# Designing a nanobody against a bacterial DNA methyltransferase

The target was bacterial methylated-DNA--protein-cysteine methyltransferase.

Target sequence: MSSIFQSIHKLVAKIPPGRVATYGQIAAMLGVPGGARTVGWAMHGLPEGSEVPWHRVVGAGGLVRLPEFEGKAVQVILLRQEDVEVDGRGRIDLERFQWTAE

Starting nanobody, numbered sequentially: QVQLVESGGGMVQPGGSLRLSCAASGFTFSSSLMHWVRRAPGKGPEWVSTISPDDSDSYYADSVKGRFTISRDNAKNTLYLQMNSLKPEDTALYYCAKYRSTTGFFFISDLYWGQGTQVTVSS

Folding the sequences together gives this model.
Amino acid sequence: MSSIFQSIHKLVAKIPPGRVATYGQIAAMLGVPGGARTVGWAMHGLPEGSEVPWHRVVGAGGLVRLPEFEGKAVQVILLRQEDVEVDGRGRIDLERFQWTAE
Amino acid sequence: QVQLVESGGGMVQPGGSLRLSCAASGFTFSSSLMHWVRRAPGKGPEWVSTISPDDSDSYYADSVKGRFTISRDNAKNTLYLQMNSLKPEDTALYYCAKYRSTTGFFFISDLYWGQGTQVTVSS
């Protein structure tokens, strides 16, 4: 696993329950070459059984972008269990739920 | 060994109803997200619905919202799909499914699923 993937995983692990971050937000915070796409690949690279809260990373505009067979419904349900409101199209109000990292 | 056995399919007229069941064994059912997937003749698989482990939340494909209800009985290790207002386009082989892992990899190749139960909606 590359060191940039490890850095992405460590940052994502800091997102608290009930908050979300966008792929672009994570990329900007770390200065990731390749931007949001590289963050996406790092999420796909998580090992089985990882406790990294991948479900708290969402697409631009607060959209859960995963295809149906690549975990969209799983992500929506996991977020709702943390009291993040997700509408029927998978959209989240970032003004209410976006992580403001400190 | 994960085992999923679907039942309850059959032939029904448009507008009718069916209730599908899935008997699960070989894993901790009450801790697993569960899914229904269907495959219509000549088409690839289509995700239908997902339910949380504790039955507190569910999510549906747009094509079935308001007509289908996913539910579970954790004491009996059984998943259900109540199908109402059935249409000819609901004709498919219906599968009960779970992902191997809840982290990182949710490809169709990572699903455990049963043999399926046939639902045929025709007049």

All structures and outcomes came from computation, and none was measured in an experiment.

## CDR3 and CDR2 across the target surface

The first candidate made R100->K, T103->R and I108->F in the binder's CDR3. R100 had grazed target E48, T103 had lain against G49 and S50 with a hydrogen bond to the G49 backbone, and I108 had touched F69. It ranked lower than the start. R103 reached target E48 and bonded to the L46 backbone, but K100 had no steady partner and F108 left F69. The lost contacts may have outweighed the new ones.

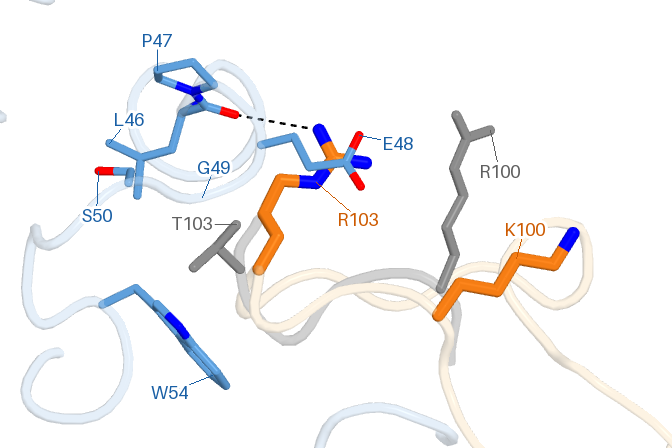
T103->R and R100->K near target L46, E48 and G49, with old side chains gray, new ones orange and target residues blue. The close-ups each come from a single predicted structure, whose polar contacts are dashed; the text goes by what most predictions agree on, which may be fewer bonds.

Next came D57->S, Y99->G and R100->Y. In CDR2, D57 had formed a salt bridge with target R80, while Y99 had hydrogen-bonded to the F69 backbone and R100 had brushed E48. Predicted binding was far weaker, and no reliable pose emerged. Removing two polar anchors at once was a plausible cause.

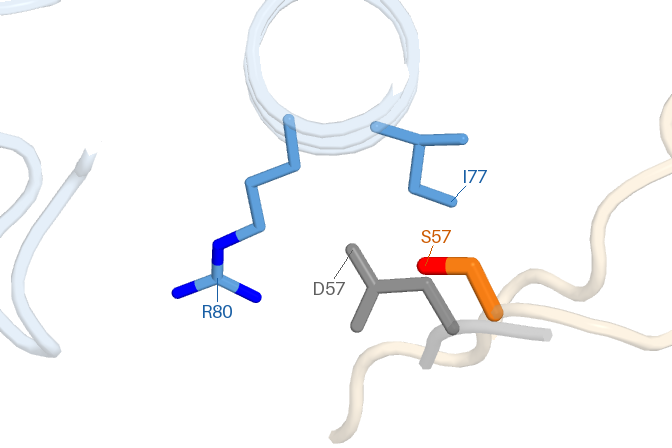
D57->S beside target I77 and R80.

Another candidate combined Y59->N, T103->E and F106->L. Y59 had covered target A73, V76 and I77 and bonded to G88, T103 had held G49, and F106 had met W54, E70, G71 and V74. It ranked far lower and could not be placed with confidence. Shrinking two aromatic residues may have cost too much packing, although the added charge could also have mattered.

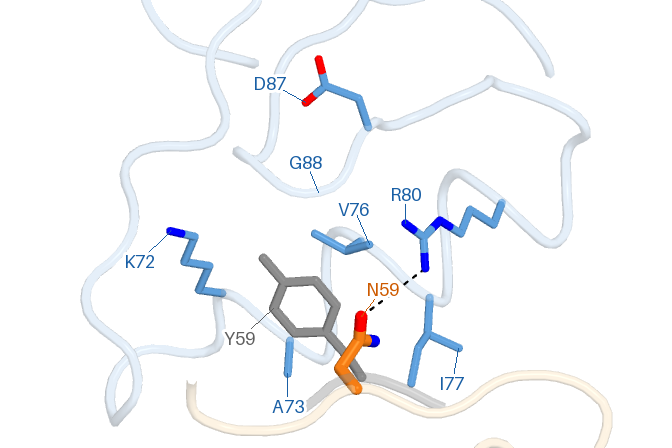
Y59->N near target A73, V76, I77 and G88.

H35->M, T50->W and I108->Y changed all three CDRs. H35 had skimmed target V74, T50 had rested on A73 and I77, and I108 on F69. Predicted binding was much weaker, with no dependable pose. Tryptophan may have been too large to fit against the target helix, but it was not tested alone.

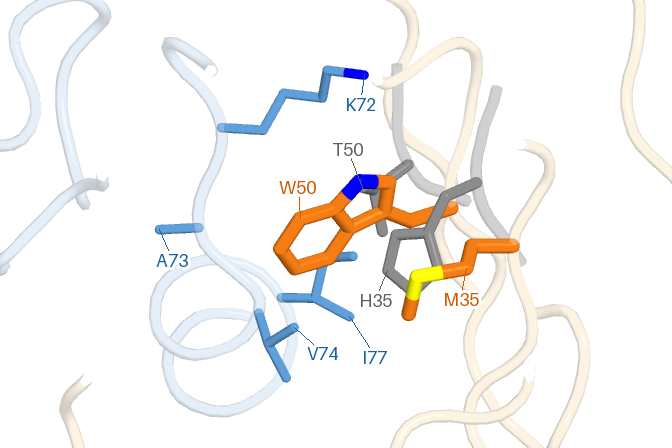
T50->W and H35->M facing target A73, V74 and I77.

Y59->V, F105->P and F106->P replaced three aromatics: Y59 on the target helix and G88, F105 on H44, and F106 among W54, E70, G71 and V74. The candidate ranked higher and became the running best. V59 kept target A73 and I77, P105 touched M43, H44 and W54, and P106 retained W54, E70 and G71. Hydrogen bonds to G88 and E70 disappeared. Proline restricts the backbone, so a stiffer loop may have compensated, though the three effects could not be separated.

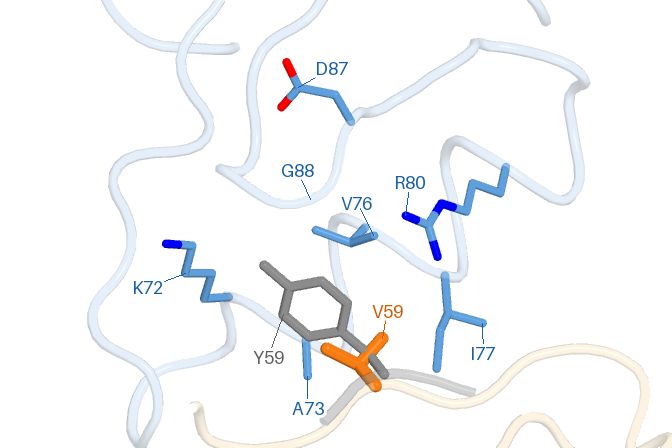
Y59->V beside target A73, V76 and I77.

## The CDR3 tip around target W54

G104->T altered a glycine that had only grazed target M43, L46 and W54. The mutation was predicted to strengthen binding and was carried forward. T104 settled against target L46, and binder T102 gained contact with V74. A small side chain probably filled space left open in this version of the loop.

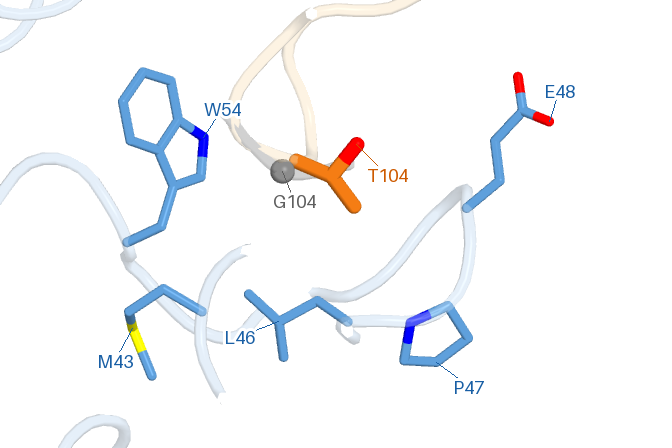
G104->T near target M43, L46 and W54.

P106->Y replaced the proline lying against target W54, E70 and G71. Predicted binding was far weaker. Y106 touched W54, G71 and V74, but binder T102 lost its backbone hydrogen bond to target W54, and binder P105 lost H44. The larger, less constrained residue seemed to disturb its neighbours.

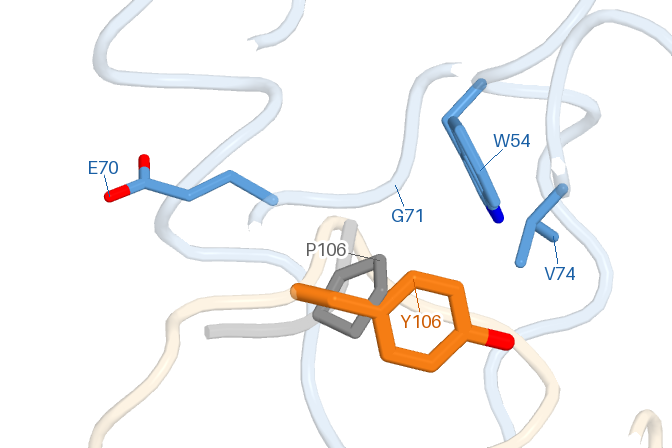
P106->Y among target W54, E70, G71 and V74.

The next candidate carried V59->Y, P105->R and F107->T. V59 had touched target A73 and I77, P105 had met M43, H44 and W54, and F107 had covered H44 and E70. Its rank was essentially unchanged, so the running best stayed. Y59 regained the bond to target G88, R105 bonded to H44 and lay against W54 and L66, and T107 kept only E70. Binder T103 let go of target G49, so gains and losses may have cancelled.

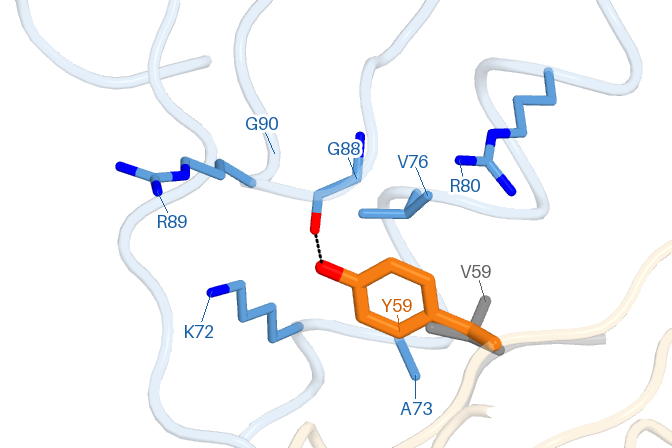
V59->Y near target A73, V76 and G88.

Y99->L, T102->P and P106->G followed. Y99 had bonded to target F69, the T102 backbone had bonded to W54, and P106 had touched W54, E70 and G71. This candidate ranked far lower. L99 and P102 made only faint contacts, and binder T103 lost target G49. New backbone bonds, from G106 to target G71 and from T103 to target W54, apparently could not make up the difference.

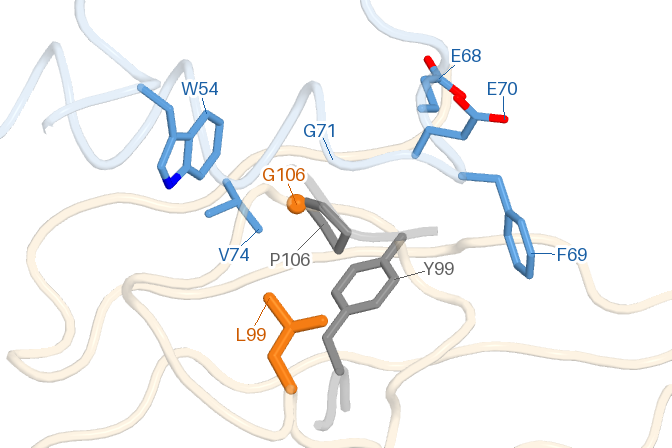
P106->G and Y99->L near target W54, F69 and G71.

## The target helix and flanking patches

L33->D, D57->S and R100->E changed a CDR1 leucine on target V74 and I77, along with the residues that now formed salt bridges to R80 and E48. They were predicted to weaken binding greatly, leaving the pose uncertain. Any could have contributed, since they put a charge by a hydrophobic patch, removed one bridge and set like charges at the other.

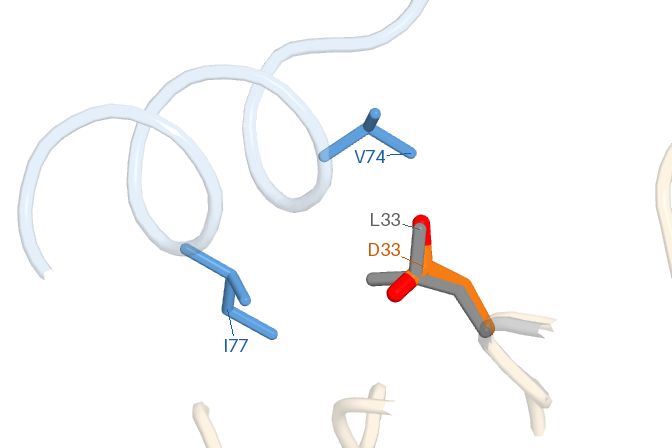
L33->D by target V74 and I77, with the variant laid onto the earlier design's pose.

P105->F exchanged the proline that touched target M43, H44 and W54. Predicted binding was weaker. F105 kept these partners and added L66, but the hydrogen bonds from binder T102 and T103 to target W54 and G49 vanished. Accommodating the ring may have shifted the loop.

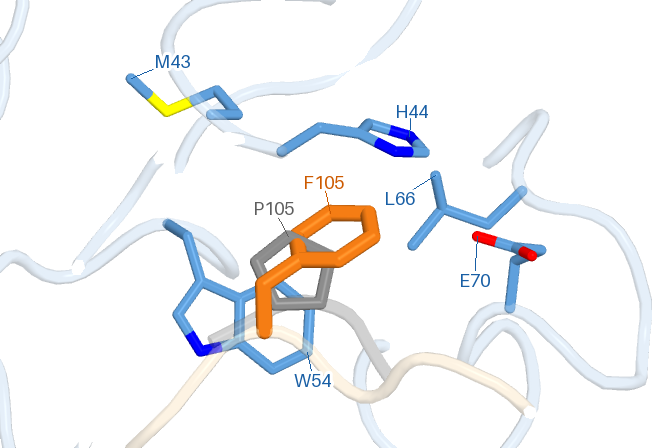
P105->F among target M43, H44, W54 and L66.

L33->I swapped the leucine on target V74 and I77 for its isomer. It ranked about the same and was not kept. I33 held V74 and traded I77 for L78, suggesting that this patch accepted either hydrophobic shape.

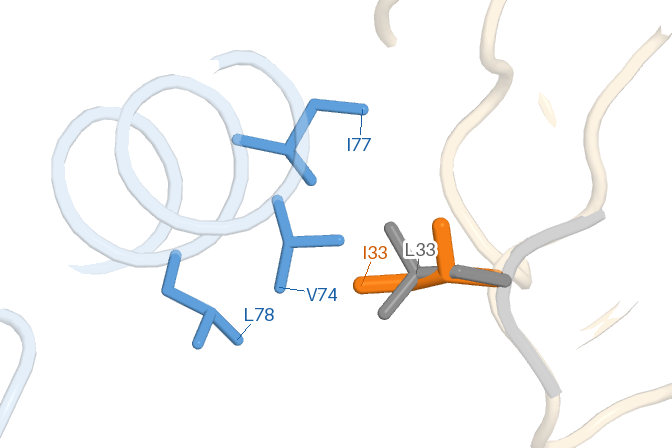
L33->I beside target V74, I77 and L78.

## Target loops around E48, L66 and F69

T104->G, P105->R and D110->N came together. T104 had touched target L46, P105 had lain on M43, H44 and W54, and D110 had lacked a steady partner. Predicted binding was stronger, making this the running best. R105 lay against target W54 and L66, while G104 and N110 made only light contacts. Binder R100 added packing against target E48, and T103 took over the W54 backbone bond from T102. Removing an acid and adding a base may have suited the nearby target E48 and E70, but no mutation could be credited alone.

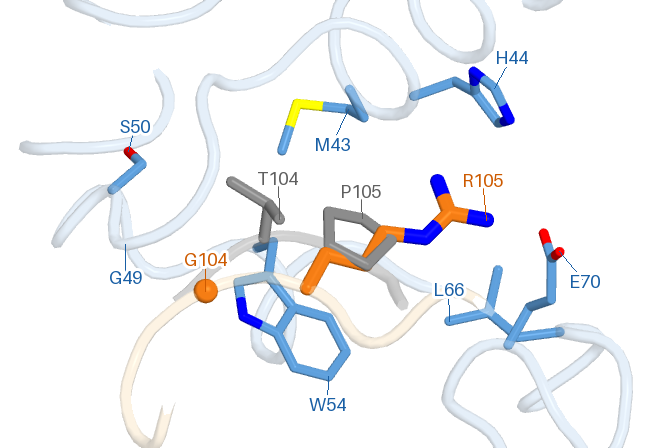
P105->R and T104->G near target G49, W54 and L66.

Next were T50->Y, T103->K and I108->Y. T50 had touched target A73 and I77, T103 had bonded to G49 and W54, and I108 had rested on F69. The candidate ranked far lower, without a trustworthy pose. As in the earlier candidate with aromatics at both 50 and 108, crowding was a possible reason.

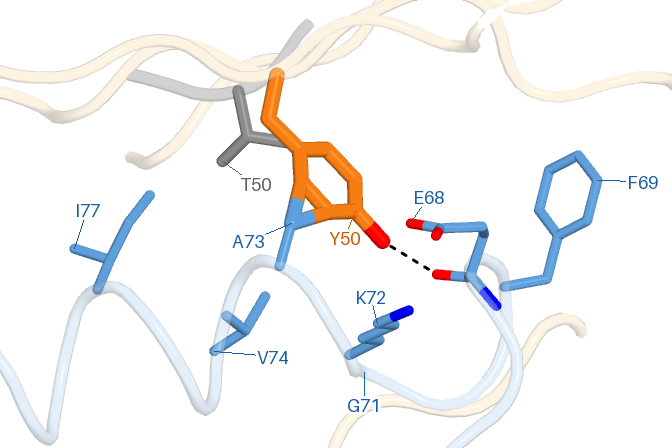
T50->Y near target F69, A73 and I77.

R105->F alone replaced the arginine against target W54 and L66. It was predicted to weaken binding sharply. F105 kept both and added H44, yet binder T103 lost its bond to target G49 and binder F107 left E70. Phenylalanine again seemed to unsettle neighbouring contacts, and the lost positive charge may have added to the cost.

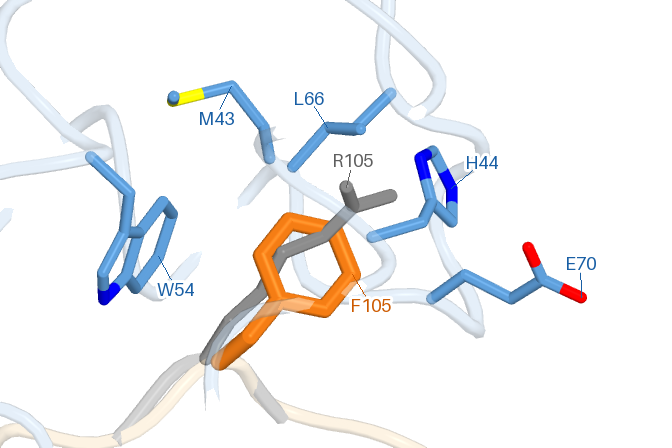
R105->F among target H44, W54, L66 and E70.

Another candidate joined S31->D, R105->F and F107->T. S31 had no steady partner, R105 had touched target W54 and L66, and F107 had met H44 and E70. It ranked lower. F105 spread over target M43, H44, W54 and L66, while D31 and T107 made no lasting contact and binder L111 left target F69. Binder T103 kept its bond to target G49 and added one to S50, which perhaps softened the loss.

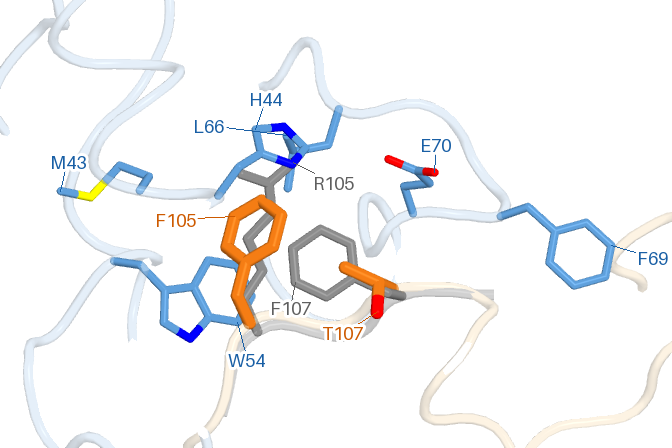
R105->F and F107->T near target H44, W54, L66 and E70.

Y99->L, R105->P and F107->T changed the tyrosine bonded to target F69, the arginine on W54 and L66, and the phenylalanine on H44 and E70. Predicted binding was far weaker. P105 touched target M43, H44, W54 and L66, and L99 met V74, but T107 scarcely reached the target. The F69 hydrogen bond and the salt bridge from binder R100 to target E48 were gone, and packing probably could not replace them.

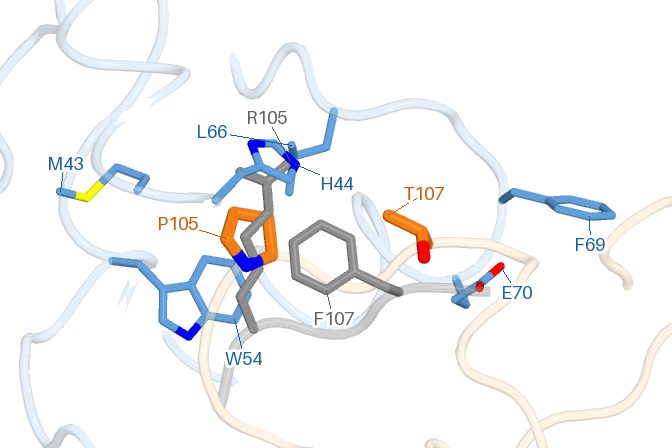
R105->P and F107->T near target M43, H44, W54 and E70.

## What the predictions favored

The overall best differed from the start by Y59->V, F105->R, F106->P and D110->N. It ranked far higher than the start, with a confidently modelled interface.

Final sequence: QVQLVESGGGMVQPGGSLRLSCAASGFTFSSSLMHWVRRAPGKGPEWVSTISPDDSDSVYADSVKGRFTISRDNAKNTLYLQMNSLKPEDTALYYCAKYRSTTGRPFISNLYWGQGTQVTVSS

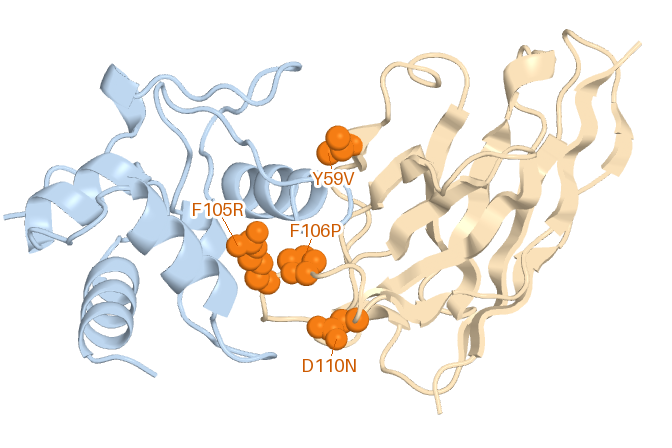
The final complex, with the target pale blue, the binder pale orange and side chains that differ from the start as orange spheres.

The predictions favored a binder that surrounded target F69 with hydrophobic side chains: framework V37, P45 and W47, plus CDR3 I108 and L111. The target helix bearing A73, V74 and I77 suited leucine or isoleucine at binder position 33, a compact threonine at 50, and valine or possibly tyrosine at 59. Binder D57 and R100 supplied charges opposite target R80 and E48, while Y99 and T103 hydrogen-bonded to the target backbone. Around target W54 and H44, the best design used arginine at 105, proline at 106 and phenylalanine at 107. Threonine at 104 helped beside P105, although the best design had glycine there.

Single mutations argued most directly against phenylalanine at 105 and tyrosine at 106. Combined mutations suggested, less firmly, avoiding aromatics at 50 and 108, charges at 33 and 103, and the loss of D57 or Y99. At the CDR3 tip, the predictions generally favored preserving the loop's hydrogen bonds over enlarging one side chain's contact.